The target is a phage tail assembly protein from Alteromonadales, and the sequence shown may be only one of its domains. The binder is an antibody Fv, a heavy-chain and a light-chain variable domain. The structures and the binding changes described here are computed by a model, not measured.

Target: MTEIIKLTFPVTVDGHEYAELNMRRPKVRDRLMVDKADISESESEIRYFSHLCEVSPDIIEELDWSDFVKLREALQAFLVSRPSV

Starting design: VH: QVQLVQSGGEVKKPGASVKVSCKASGYNVDDYLTSWVRQAPGQGLEWMGWIYQFLRLRNYEQKFQGRVTMTTDTSTGTAYMELRSLTSDDTAVYYCARGGSYDDDEVGFGDLDVWGQGTTVTVSS VL: DIQLTQSPDSLAVSLGERATINCKSSQSSLYPYVEDKLKAWYQQKPGQPPKLLIYWASTRLSGVPDRFSGSGSGTDFTLTISSLQAEDVAVYYCQQLLSLRITFGGGTKVDIK

The two are predicted to dock like this:
């Protein structure tokens, strides 16, 4: 299951414009990528969203803050709900 | 039996730090959200932050950013909250509380169903 | 800045009568289908930690008496005690989870009139 996040402020990285992101549900494997790095809390969150949305960390880093908050909302929706039948 | 047992009360001087422990029994502390909530004398509940080690996630309330660190020790099943640069405004009872896990049928993520007994921290000159 | 406004601050109700506590959030979830799953109610008696009563806006935790019920839609949600008992004298707090952050209401002290 994925959630579509429409960006109020599209980002362009390496000539590709992103007007939306698609976040998938967390998997146990996603924590392993963060475990391997000695990084700050904010940097860990960026890497985590990069993996869930399957985009470069550069895309996440370039988001307007209001769009970054949408990623938190999407993750929250996954954490409080079960997969539907 | 699911239970949270906290370290004893502490008296601190302004500028010091305090580290409160929260021992989880009956479950793996890393598998559930652990939230820290404080209550100043005669006041309401103030959320400080949570740690969810299963997903390597932490969230701190903005007023505590830079002053608080929340961790877990998997080998002892203990959660910790360290608050630095204490002032008299930090005098409060500090609670740890468990939220639901990702797949828990009884409560949801962020619903704090098990609470520690509280740790009184007094900051005085 | 997310605010959770709880009213009234205090409430005196005759034994056996209905008590109603309201909670209003400054924001709703971007995902309406989880809105109710973000809301909870707690009871706190003097010298004790808070106790979870209601989660997902309207679901009673195991062991909570039937006289406690939660309801609400969108940014507004309500705790009702249908027939107040002596042991229900406490402070009640609403809670919302939003943007991975927990916010508590200011509390409502419930007393017997």
């Amino acid at each position: 299951m994925t959630e579509i996040i429409k960006l109020t402020f599209p980002v362009t990285v390496d000539g590709h414009e992103y007007a939306e992101l698609n976040m998938r549900r967390p998997k146990v494997r996603d924590r392993l990528m963060v475990d391997k790095a000695d990084i700050s809390e904010s940097e860990s969150e960026i890497r985590y969203f990069s993996h869930l949305c399957e985009v470069s960390p550069d895309i996440i880093e370039e988001l307007d803050w209001s769009d970054f908050v949408k990623l938190r909302e999407a993750l929250q929706a996954f954490l409080v709900s079960r997969p539907s039948v | 039996q699911v239970q949270l047992v906290q370290s004893g009360g502490e008296v601190k001087k302004p500028g010091a730090s305090v580290k409160v422990s929260c021992k989880a029994s009956g479950y793996n502390v890393d598998d559930y959200l652990t939230s820290w909530v404080r209550q100043a004398p005669g006041q309401g509940l103030e959320w400080m932050g949570w740690i969810y080690q299963f997903l390597r996630l932490r969230n701190y309330e903005q007023k505590f950013q830079g002053r608080v660190t929340m961790t877990t020790d998997t080998s002892t099943g203990t959660a910790y909250m360290e608050l630095r640069s204490l002032t008299s405004d930090d005098t409060a009872v500090y609670y740890c509380a468990r939220g639901g896990s990702y797949d828990d049928d009884e409560v949801g993520f962020g619903d704090l169903d098990v609470w520690g007994q509280g740790t009184t921290v007094t900051v005085s000159s | 800045d997310i605010q959770l406004t709880q009213s009234p601050d205090s409430l005196a109700v005759s034994l056996g009568e209905r008590a109603t506590i309201n909670c209003k959030s400054s924001q709703s979830s971007l995902y309406p289908y989880v809105e109710d799953k973000l809301k909870a109610w707690y009871q706190q008696k003097p010298g004790q930690p808070p106790k979870l009563l209601i989660y997902w806006a309207s679901t009673r935790l195991s062991g909570v008496p039937d006289r406690f019920s939660g309801s609400g839609s969108g940014t507004d949600f309500t705790l009702t005690i249908s027939s107040l008992q002596a042991e229900d004298v406490a402070v009640y707090y609403c809670q919302q989870l939003l943007s991975l952050r927990i916010t508590f209401g200011g509390g409502t002290k419930v007393d017997i009139k």

Residues are numbered sequentially along each chain shown. In the modelled complex, the heavy-chain's second CDR loop lies over target residues Pro26 to Asp35 and reaches the helix carrying Glu41 and Tyr48. There, Phe54 rests against Val28, Leu55 against Pro26 and Leu57 against Tyr48, while Arg56 sits near both Arg31 and Asp35. In the third loop, Phe109 covers Leu79. The light-chain lies along the target helix from Val69 to Val80: Tyr31 nestles among Glu3, Glu73, Ala74 and Ala77, Leu100 covers Arg72 and Gln76, and Ser99 hydrogen-bonds to Glu73. This starting design is the first template.

## Design 1

This design combines heavy-chain p.Phe54Pro and p.Tyr102Glu with light-chain p.Arg101Gln. The prediction puts it level with the template, which stays in place. Pro54 gives up Phe54's contact with Val28 and its backbone hydrogen bond to Arg31. Glu102 loses Tyr102's contacts with Arg25 and Leu79 and only grazes Arg82. Gln101 takes a positive charge away from target Arg72 but gains just a light touch on Gln76. Losses and relief may offset each other, though the three effects cannot be separated.

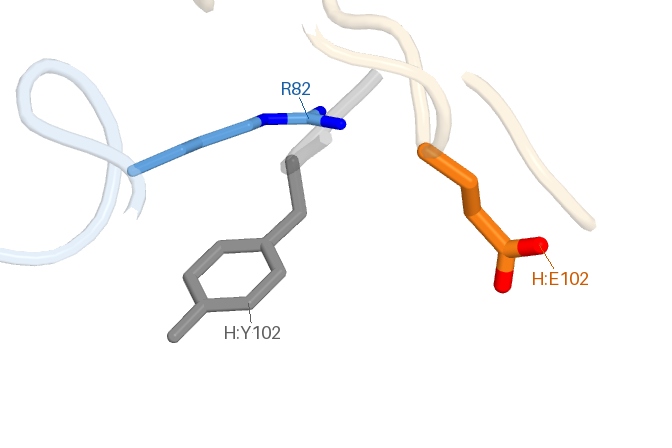
Heavy-chain p.Tyr102Glu, with the old side chain in gray, the new one in orange and target Arg82 in blue; the old binder is laid onto the new pose. Dashes in these pictures mark polar contacts in a single prediction; the description keeps to bonds found in a majority of the models.

## Design 2

Light-chain p.Val34Leu is a lone substitution in the first CDR loop. The modelled interaction is essentially unchanged, and the template is kept. Valine and leucine both sit against target Ala77 and Val80, so the extra carbon probably adds little to a nonpolar contact that already exists. Nearby, the hydrogen bond to Glu3 passes from light-chain Tyr33 to Tyr31.

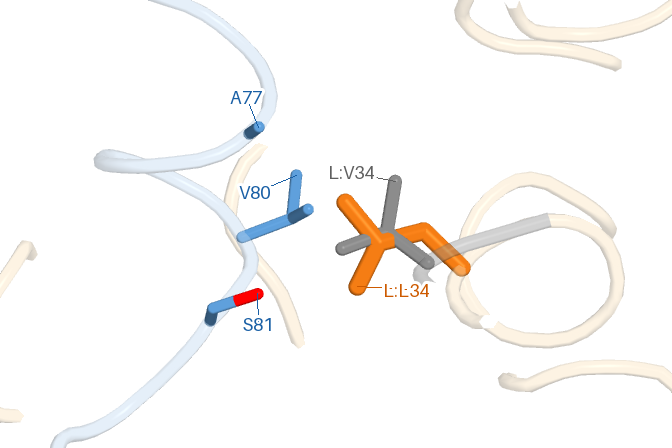
Light-chain p.Val34Leu beside target Ala77, Val80 and Ser81.

## Design 3

Here heavy-chain p.Leu55Gln and p.Phe109Leu are joined by light-chain p.Leu98Arg. The calculation disfavors the set by a large margin, and the template stands. In the template, Leu55 rests against target Pro26, Phe109 covers Leu79, and light-chain Leu98 lightly touches Glu73 and Gln76. The model finds no reliable placement for the new design, so its contacts cannot be read. Putting polar glutamine in a nonpolar contact is a plausible cost, but the blame cannot be divided among the three.

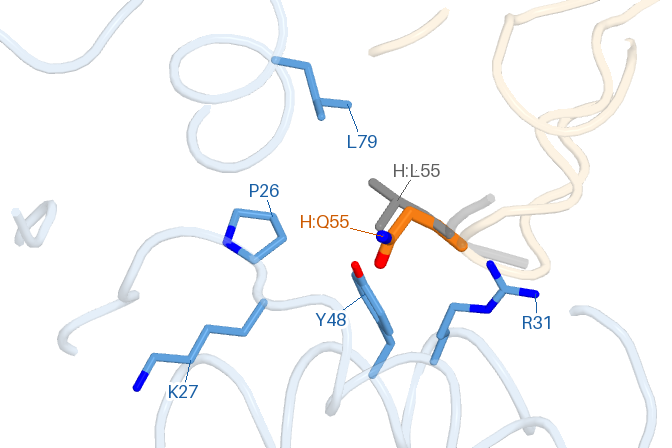
Heavy-chain p.Leu55Gln near target Pro26, Lys27, Arg31, Tyr48 and Leu79, with the variant laid onto the earlier design's pose.

## Design 4

Heavy-chain p.Phe109Val is paired with light-chain p.Lys37Arg. Neither a gain nor a loss is predicted, and the template does not change. Val109 is smaller than phenylalanine yet still meets target Leu79. Arg37 keeps Lys37's contact with Val80 and adds a side-chain hydrogen bond to that residue's backbone. Both substitutions preserve the basic character of their positions, nonpolar at 109 and positive at 37, which may be why the pair makes so little difference.

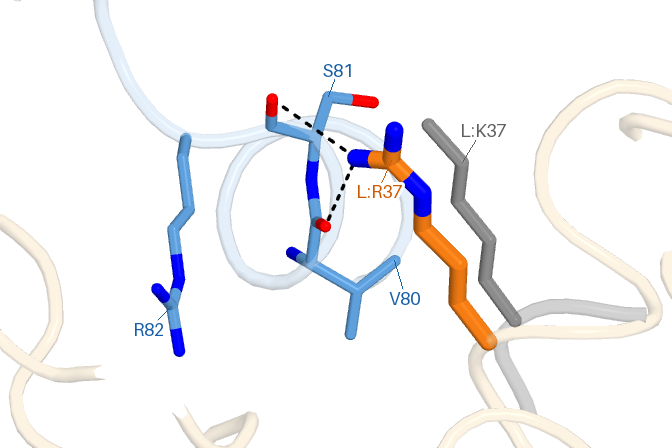
Light-chain p.Lys37Arg near target Val80, Ser81 and Arg82.

## Design 5

Light-chain p.Arg101Tyr, in the third CDR loop, is made alone. The predicted effect is positive, and this design becomes the template. Arg101 had faced target Arg72, positive against positive. Tyr101 carries no such charge and lies against Arg72 instead. Since nothing else is altered, the gain belongs to this substitution, and the likely reason is that an aromatic ring suits an arginine better than a second arginine does. The model also shows new hydrogen bonds from heavy-chain Asn59 to Arg72 and from Tyr60 to Glu41.

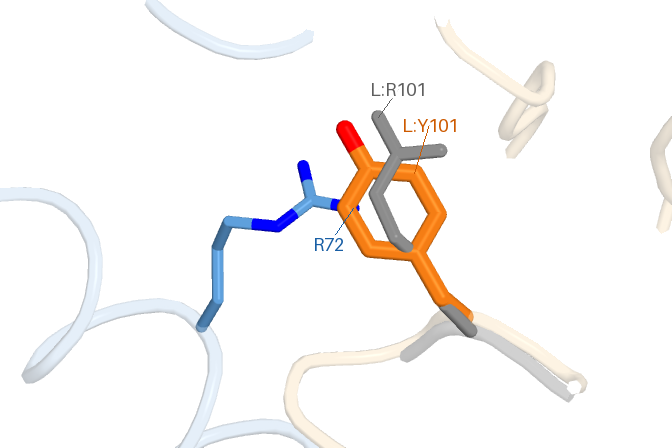
Light-chain p.Arg101Tyr facing target Arg72.

## Design 6

Heavy-chain p.Arg56Gly and light-chain p.Tyr33Arg are introduced together. The pair comes out ahead in the prediction and is carried forward as the new template. Arg56 had formed a salt bridge with target Asp35 while crowding the like-charged Arg31; Gly56 has no side chain and merely skims Arg31 and Val34. On the light-chain, Tyr33's hydrogen bond to Glu3 gives way to a salt bridge from Arg33. Relief of the charge clash at Arg31 may contribute, but the design does not show which substitution matters more.

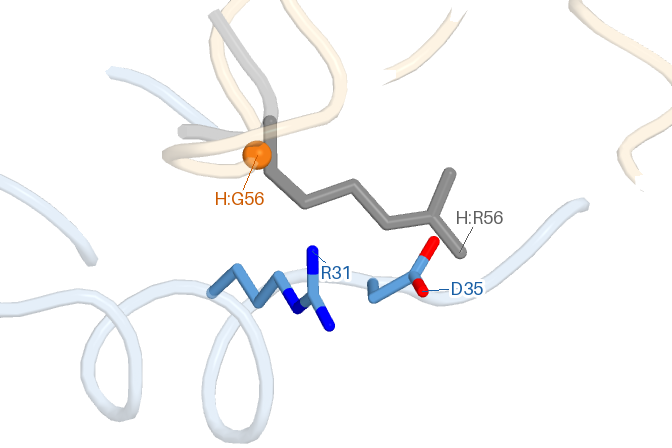
Heavy-chain p.Arg56Gly near target Arg31 and Asp35.

## Design 7

Heavy-chain p.Arg58Lys exchanges one positive side chain for another. The calculation sees no real difference, so the template remains. Both residues only brush target Glu41, at the edge of the second CDR loop's footprint. With the charge retained and so little contact at stake, a neutral result is unsurprising. Light-chain Leu97 loses its backbone hydrogen bond to Gln76 in this model, with no visible penalty.

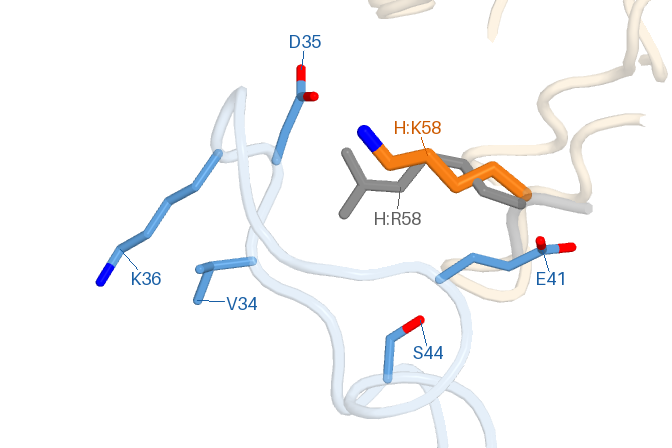
Heavy-chain p.Arg58Lys near target Val34, Asp35, Lys36, Glu41 and Ser44.

## Design 8

Two light-chain positions change: p.Tyr31Ser in the first CDR loop and p.Leu97Tyr in the third. The design is predicted to weaken binding severely, and the template is retained. Tyr31 had lain against target Glu3, Glu73, Ala74 and Ala77; Ser31 just touches Glu73 and Ala77. Tyr97, by contrast, keeps Leu97's contacts with Gln76 and adds Val80. The shrinkage at position 31 is therefore the more visible loss, although the pairing leaves its share uncertain.

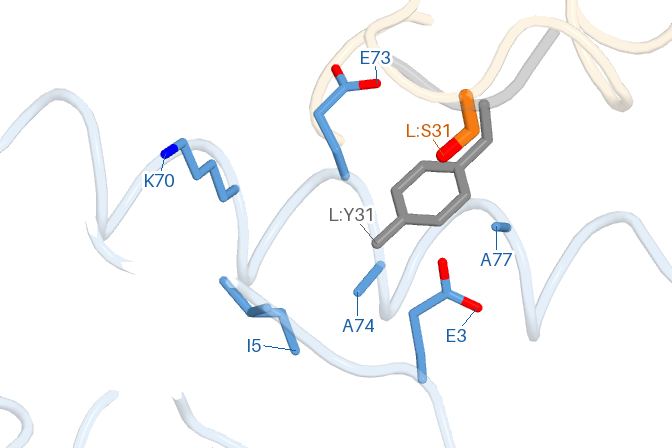
Light-chain p.Tyr31Ser near target Glu3, Ile5, Lys70, Glu73, Ala74 and Ala77.

## Design 9

Heavy-chain p.Gly56Arg restores the starting residue at that position, and light-chain p.Tyr101Pro comes with it. The modelled interaction gets much weaker, and the template holds. Gly56 had sat lightly beside target Arg31 and Val34, and Tyr101 had covered Arg72. No trustworthy pose emerges for the new pair. Proline lacks tyrosine's aromatic ring and arginine brings back a positive charge near Arg31, so either could contribute.

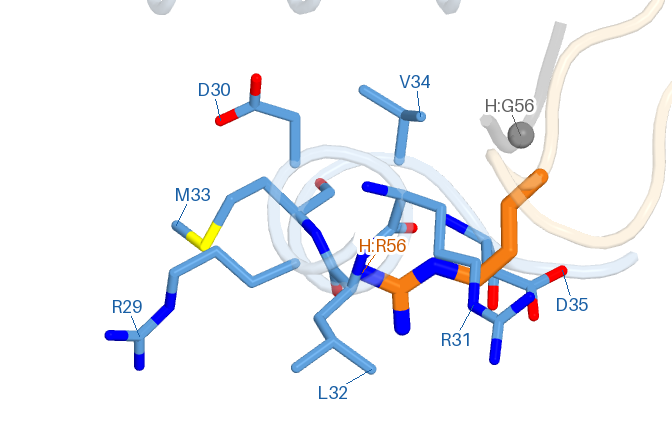
Heavy-chain p.Gly56Arg near target residues Arg29 to Asp35, with the variant laid onto the earlier design's pose.

## Design 10

Light-chain p.Ser99Gly removes one small polar side chain from the third CDR loop. It is predicted to weaken binding, and the template stays. Ser99 hydrogen-bonds to target Glu73 through its side chain, and its backbone bonds to Arg72, Glu73 and Gln76. Gly99 keeps the backbone bonds to Glu73 and Gln76 only. As a single substitution, this ties the loss to position 99, probably because glycine has no hydroxyl to offer Glu73.

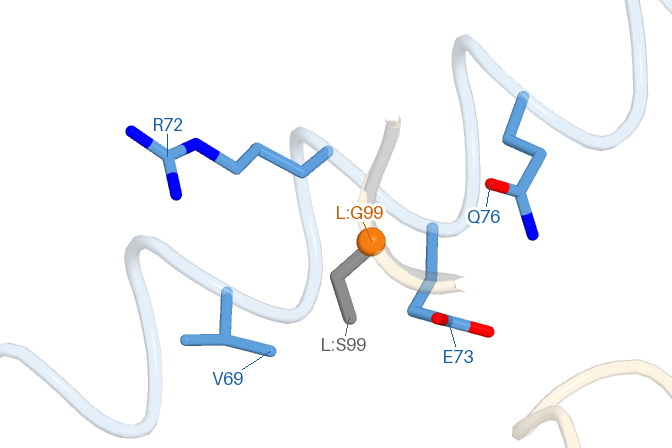
Light-chain p.Ser99Gly near target Val69, Arg72, Glu73 and Gln76.

## Design 11

Heavy-chain p.Phe54Trp and p.Leu55Ile sit side by side in the second CDR loop. The prediction hardly moves, and the template is unchanged. Trp54 spreads over target Pro26, Val28 and Arg31 but lacks Phe54's backbone hydrogen bond to Arg31. Ile55 leaves Pro26 for Tyr48 and Leu79, and its own backbone bond to Tyr48 disappears. Both positions remain nonpolar, which may explain why the loop tolerates the rearrangement.

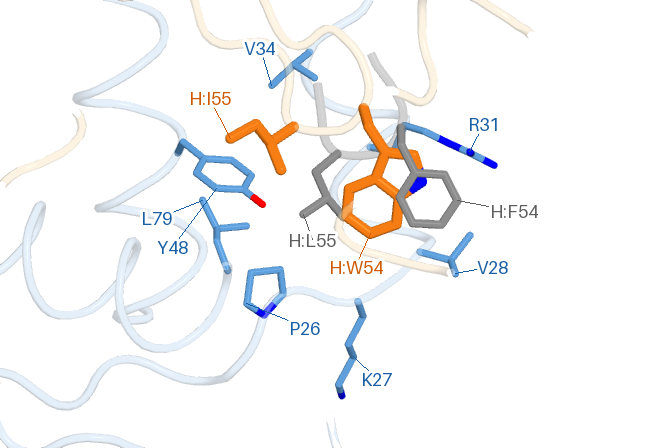
Heavy-chain p.Phe54Trp and p.Leu55Ile near target Pro26, Lys27, Val28, Arg31, Val34, Tyr48 and Leu79.

## Design 12

This design joins heavy-chain p.Phe54Leu and p.Tyr102Ala with light-chain p.Arg33Glu. It is favored by the calculation and becomes the template. Leu54 still rests against target Val28, without the backbone hydrogen bond to Arg31. Ala102 sheds Tyr102's contacts with Arg25, Pro26 and Leu79, barely reaching Arg82. Glu33 gives up the salt bridge with Glu3 and makes no lasting contact. On paper these are mostly losses, so the contacts do not explain the gain, and no one substitution can claim it.

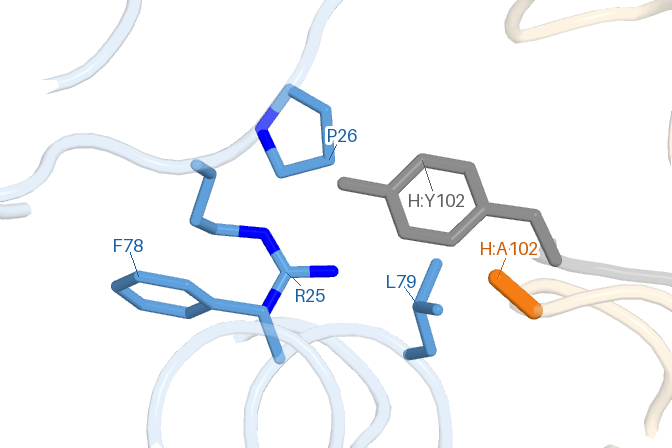
Heavy-chain p.Tyr102Ala near target Arg25, Pro26, Phe78 and Leu79.

## Design 13

Light-chain p.Tyr31Thr and p.Leu100Val both trim side chains that face the target's long helix. The design falls far behind in the prediction, and the template is kept. Tyr31 had hydrogen-bonded to target Glu3 and covered Glu73, Ala74 and Ala77, while Leu100 had covered Arg72 and Gln76. The model cannot place the new design with confidence. Lost contact area is a reasonable suspicion, but it could come from either position.

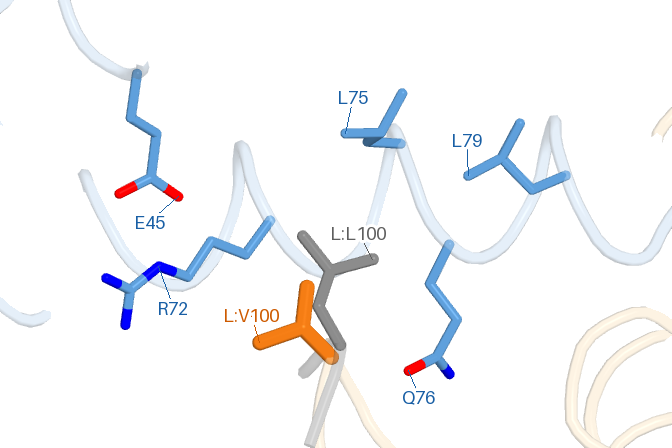
Light-chain p.Leu100Val near target Glu45, Arg72, Leu75, Gln76 and Leu79.

## Design 14

Heavy-chain p.Gly56Asp is combined with light-chain p.Leu100Ile and p.Tyr101Leu. A large loss is predicted, and the template stays. Gly56 had only skirted target Arg31 and Val34, whereas Leu100 and Tyr101 both covered Arg72, with Leu100 also reaching Gln76. The new pose is too uncertain to interpret. Losing the aromatic ring beside Arg72 may hurt, yet the three changes cannot be told apart.

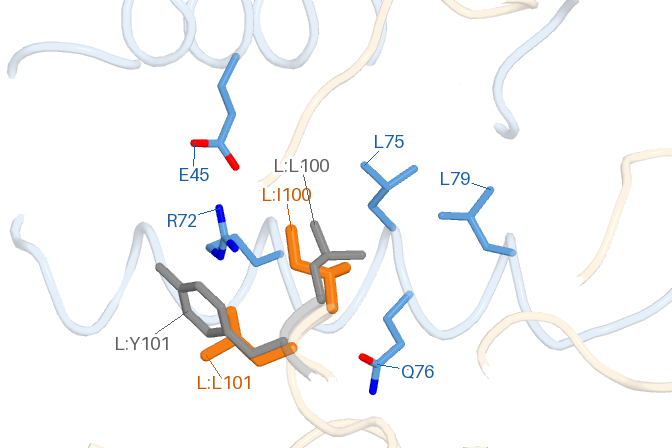
Light-chain p.Leu100Ile and p.Tyr101Leu near target Glu45, Arg72, Leu75, Gln76 and Leu79, with the variant laid onto the earlier design's pose.

## Design 15

Heavy-chain p.Leu54Gly and p.Phe109Tyr affect two separate loops. The modelled interaction weakens greatly, and the template remains. Gly54 loses Leu54's contact with target Val28 and scarcely meets Arg31; neighboring Leu55 also comes away from Pro26. Tyr109 still covers Leu79 and Val80, as Phe109 did. The missing nonpolar side chain at 54 is the likelier cause, though a cost from tyrosine's added hydroxyl is not ruled out.

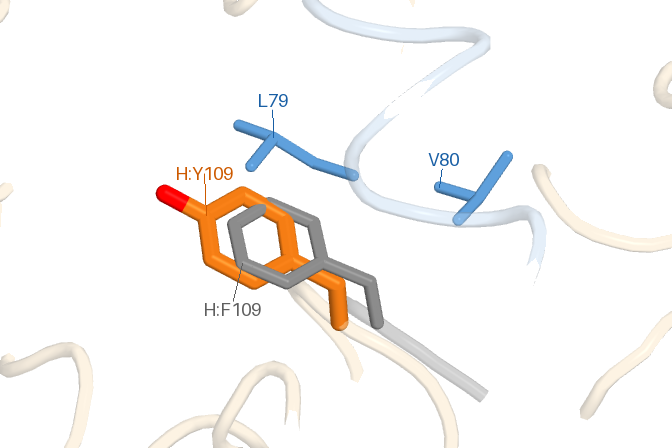
Heavy-chain p.Phe109Tyr near target Leu79 and Val80.

## Design 16

Light-chain p.Leu100Gln is tested alone. It comes out behind in the prediction, so the template is not replaced. Leu100 rests against target Arg72 and Gln76. Gln100 keeps the backbone hydrogen bond to Gln76 and gains a side-chain bond to the backbone of Arg72, but the nonpolar contact is gone. The new polar bond apparently does not repay that loss.

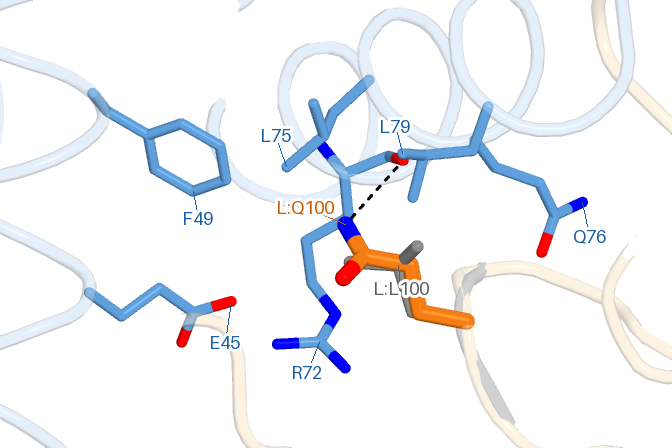
Light-chain p.Leu100Gln near target Glu45, Phe49, Arg72, Leu75, Gln76 and Leu79.

## Design 17

Heavy-chain p.Leu54Phe returns to the starting residue, accompanied by light-chain p.Tyr31Ser. The predicted effect is negative, and the template holds its place. Phe54 and Leu54 both sit against target Val28, so little changes there. Ser31 loses the hydrogen bond to Glu3 and most of Tyr31's contact with the helix, keeping only a faint touch on Glu73 and Ala77. The smaller side chain at 31 is the more probable source of the loss.

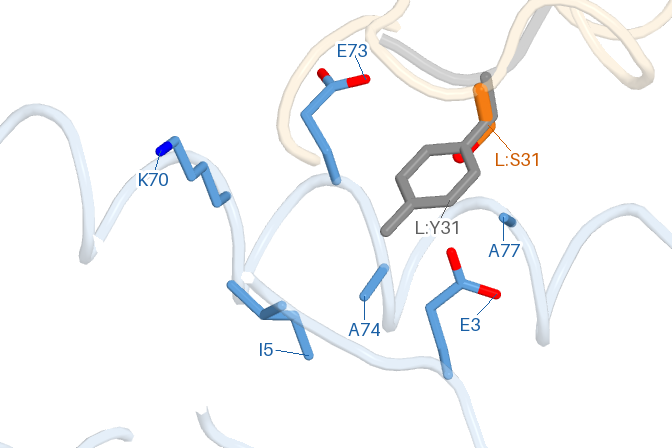
Light-chain p.Tyr31Ser near target Glu3, Ile5, Lys70, Glu73, Ala74 and Ala77.

## Design 18

Heavy-chain p.Thr34Ile and p.Gly56Arg are made together. The calculation disfavors them, and the template is not displaced. Position 34 has no steady contact with the target before or after. Arg56 regains the salt bridge with Asp35 and touches Val34, but again crowds the like-charged Arg31. That repulsion may outweigh the salt bridge, although an indirect effect of Ile34 cannot be excluded.

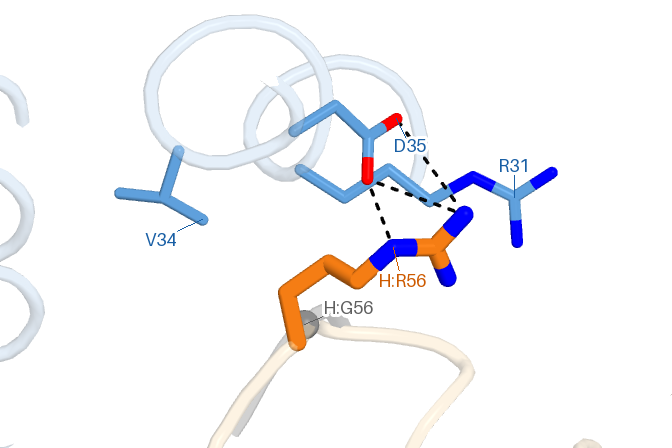
Heavy-chain p.Gly56Arg near target Arg31, Val34 and Asp35.

## The final design

The best design is the template set by Design 12. It differs from the start by heavy-chain p.Phe54Leu, p.Arg56Gly and p.Tyr102Ala and light-chain p.Tyr33Glu and p.Arg101Tyr. It is predicted to bind far more strongly than the starting design, with moderate confidence in the modelled interface.

Final design: VH: QVQLVQSGGEVKKPGASVKVSCKASGYNVDDYLTSWVRQAPGQGLEWMGWIYQLLGLRNYEQKFQGRVTMTTDTSTGTAYMELRSLTSDDTAVYYCARGGSADDDEVGFGDLDVWGQGTTVTVSS VL: DIQLTQSPDSLAVSLGERATINCKSSQSSLYPEVEDKLKAWYQQKPGQPPKLLIYWASTRLSGVPDRFSGSGSGTDFTLTISSLQAEDVAVYYCQQLLSLYITFGGGTKVDIK

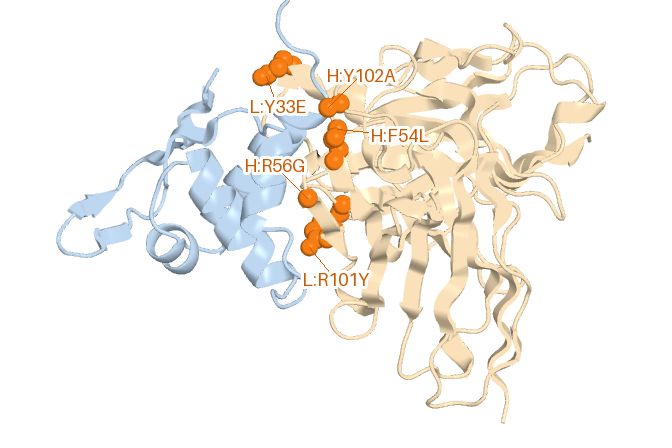
The whole final complex, with the target in pale blue, the binder in pale orange and the side chains that differ from the start as orange spheres.

## What this target favors

The predictions favor a light-chain that lies closely along the target's Val69 to Val80 helix. The clearest evidence comes from single substitutions in its third CDR loop: tyrosine at 101 to cover Arg72 in place of a like-charged arginine, leucine rather than glutamine at 100, and serine rather than glycine at 99, beside Glu73. Tyrosine at 31 also looks important, since every design that shrinks it does worse, but always alongside another change. Position 34 accepts either valine or leucine.

On the heavy-chain, the predictions favor nonpolar side chains at 54 and 55, against Val28 and Pro26. Leucine, phenylalanine and tryptophan all appear workable at 54, while glycine there and glutamine at 55 occur only in designs that fare much worse. Position 109 seems to need a nonpolar residue over Leu79, though its variants never stand alone. Glycine at 56 is preferable to arginine or aspartate in the combinations tried, which argues against adding positive charge beside Arg31. Positions 102 and 33 tolerate the loss of their contacts, for reasons the model leaves open.

Above all, the predictions advise against placing positive charge against Arg31 or Arg72, and against trimming the side chains that cover the long helix.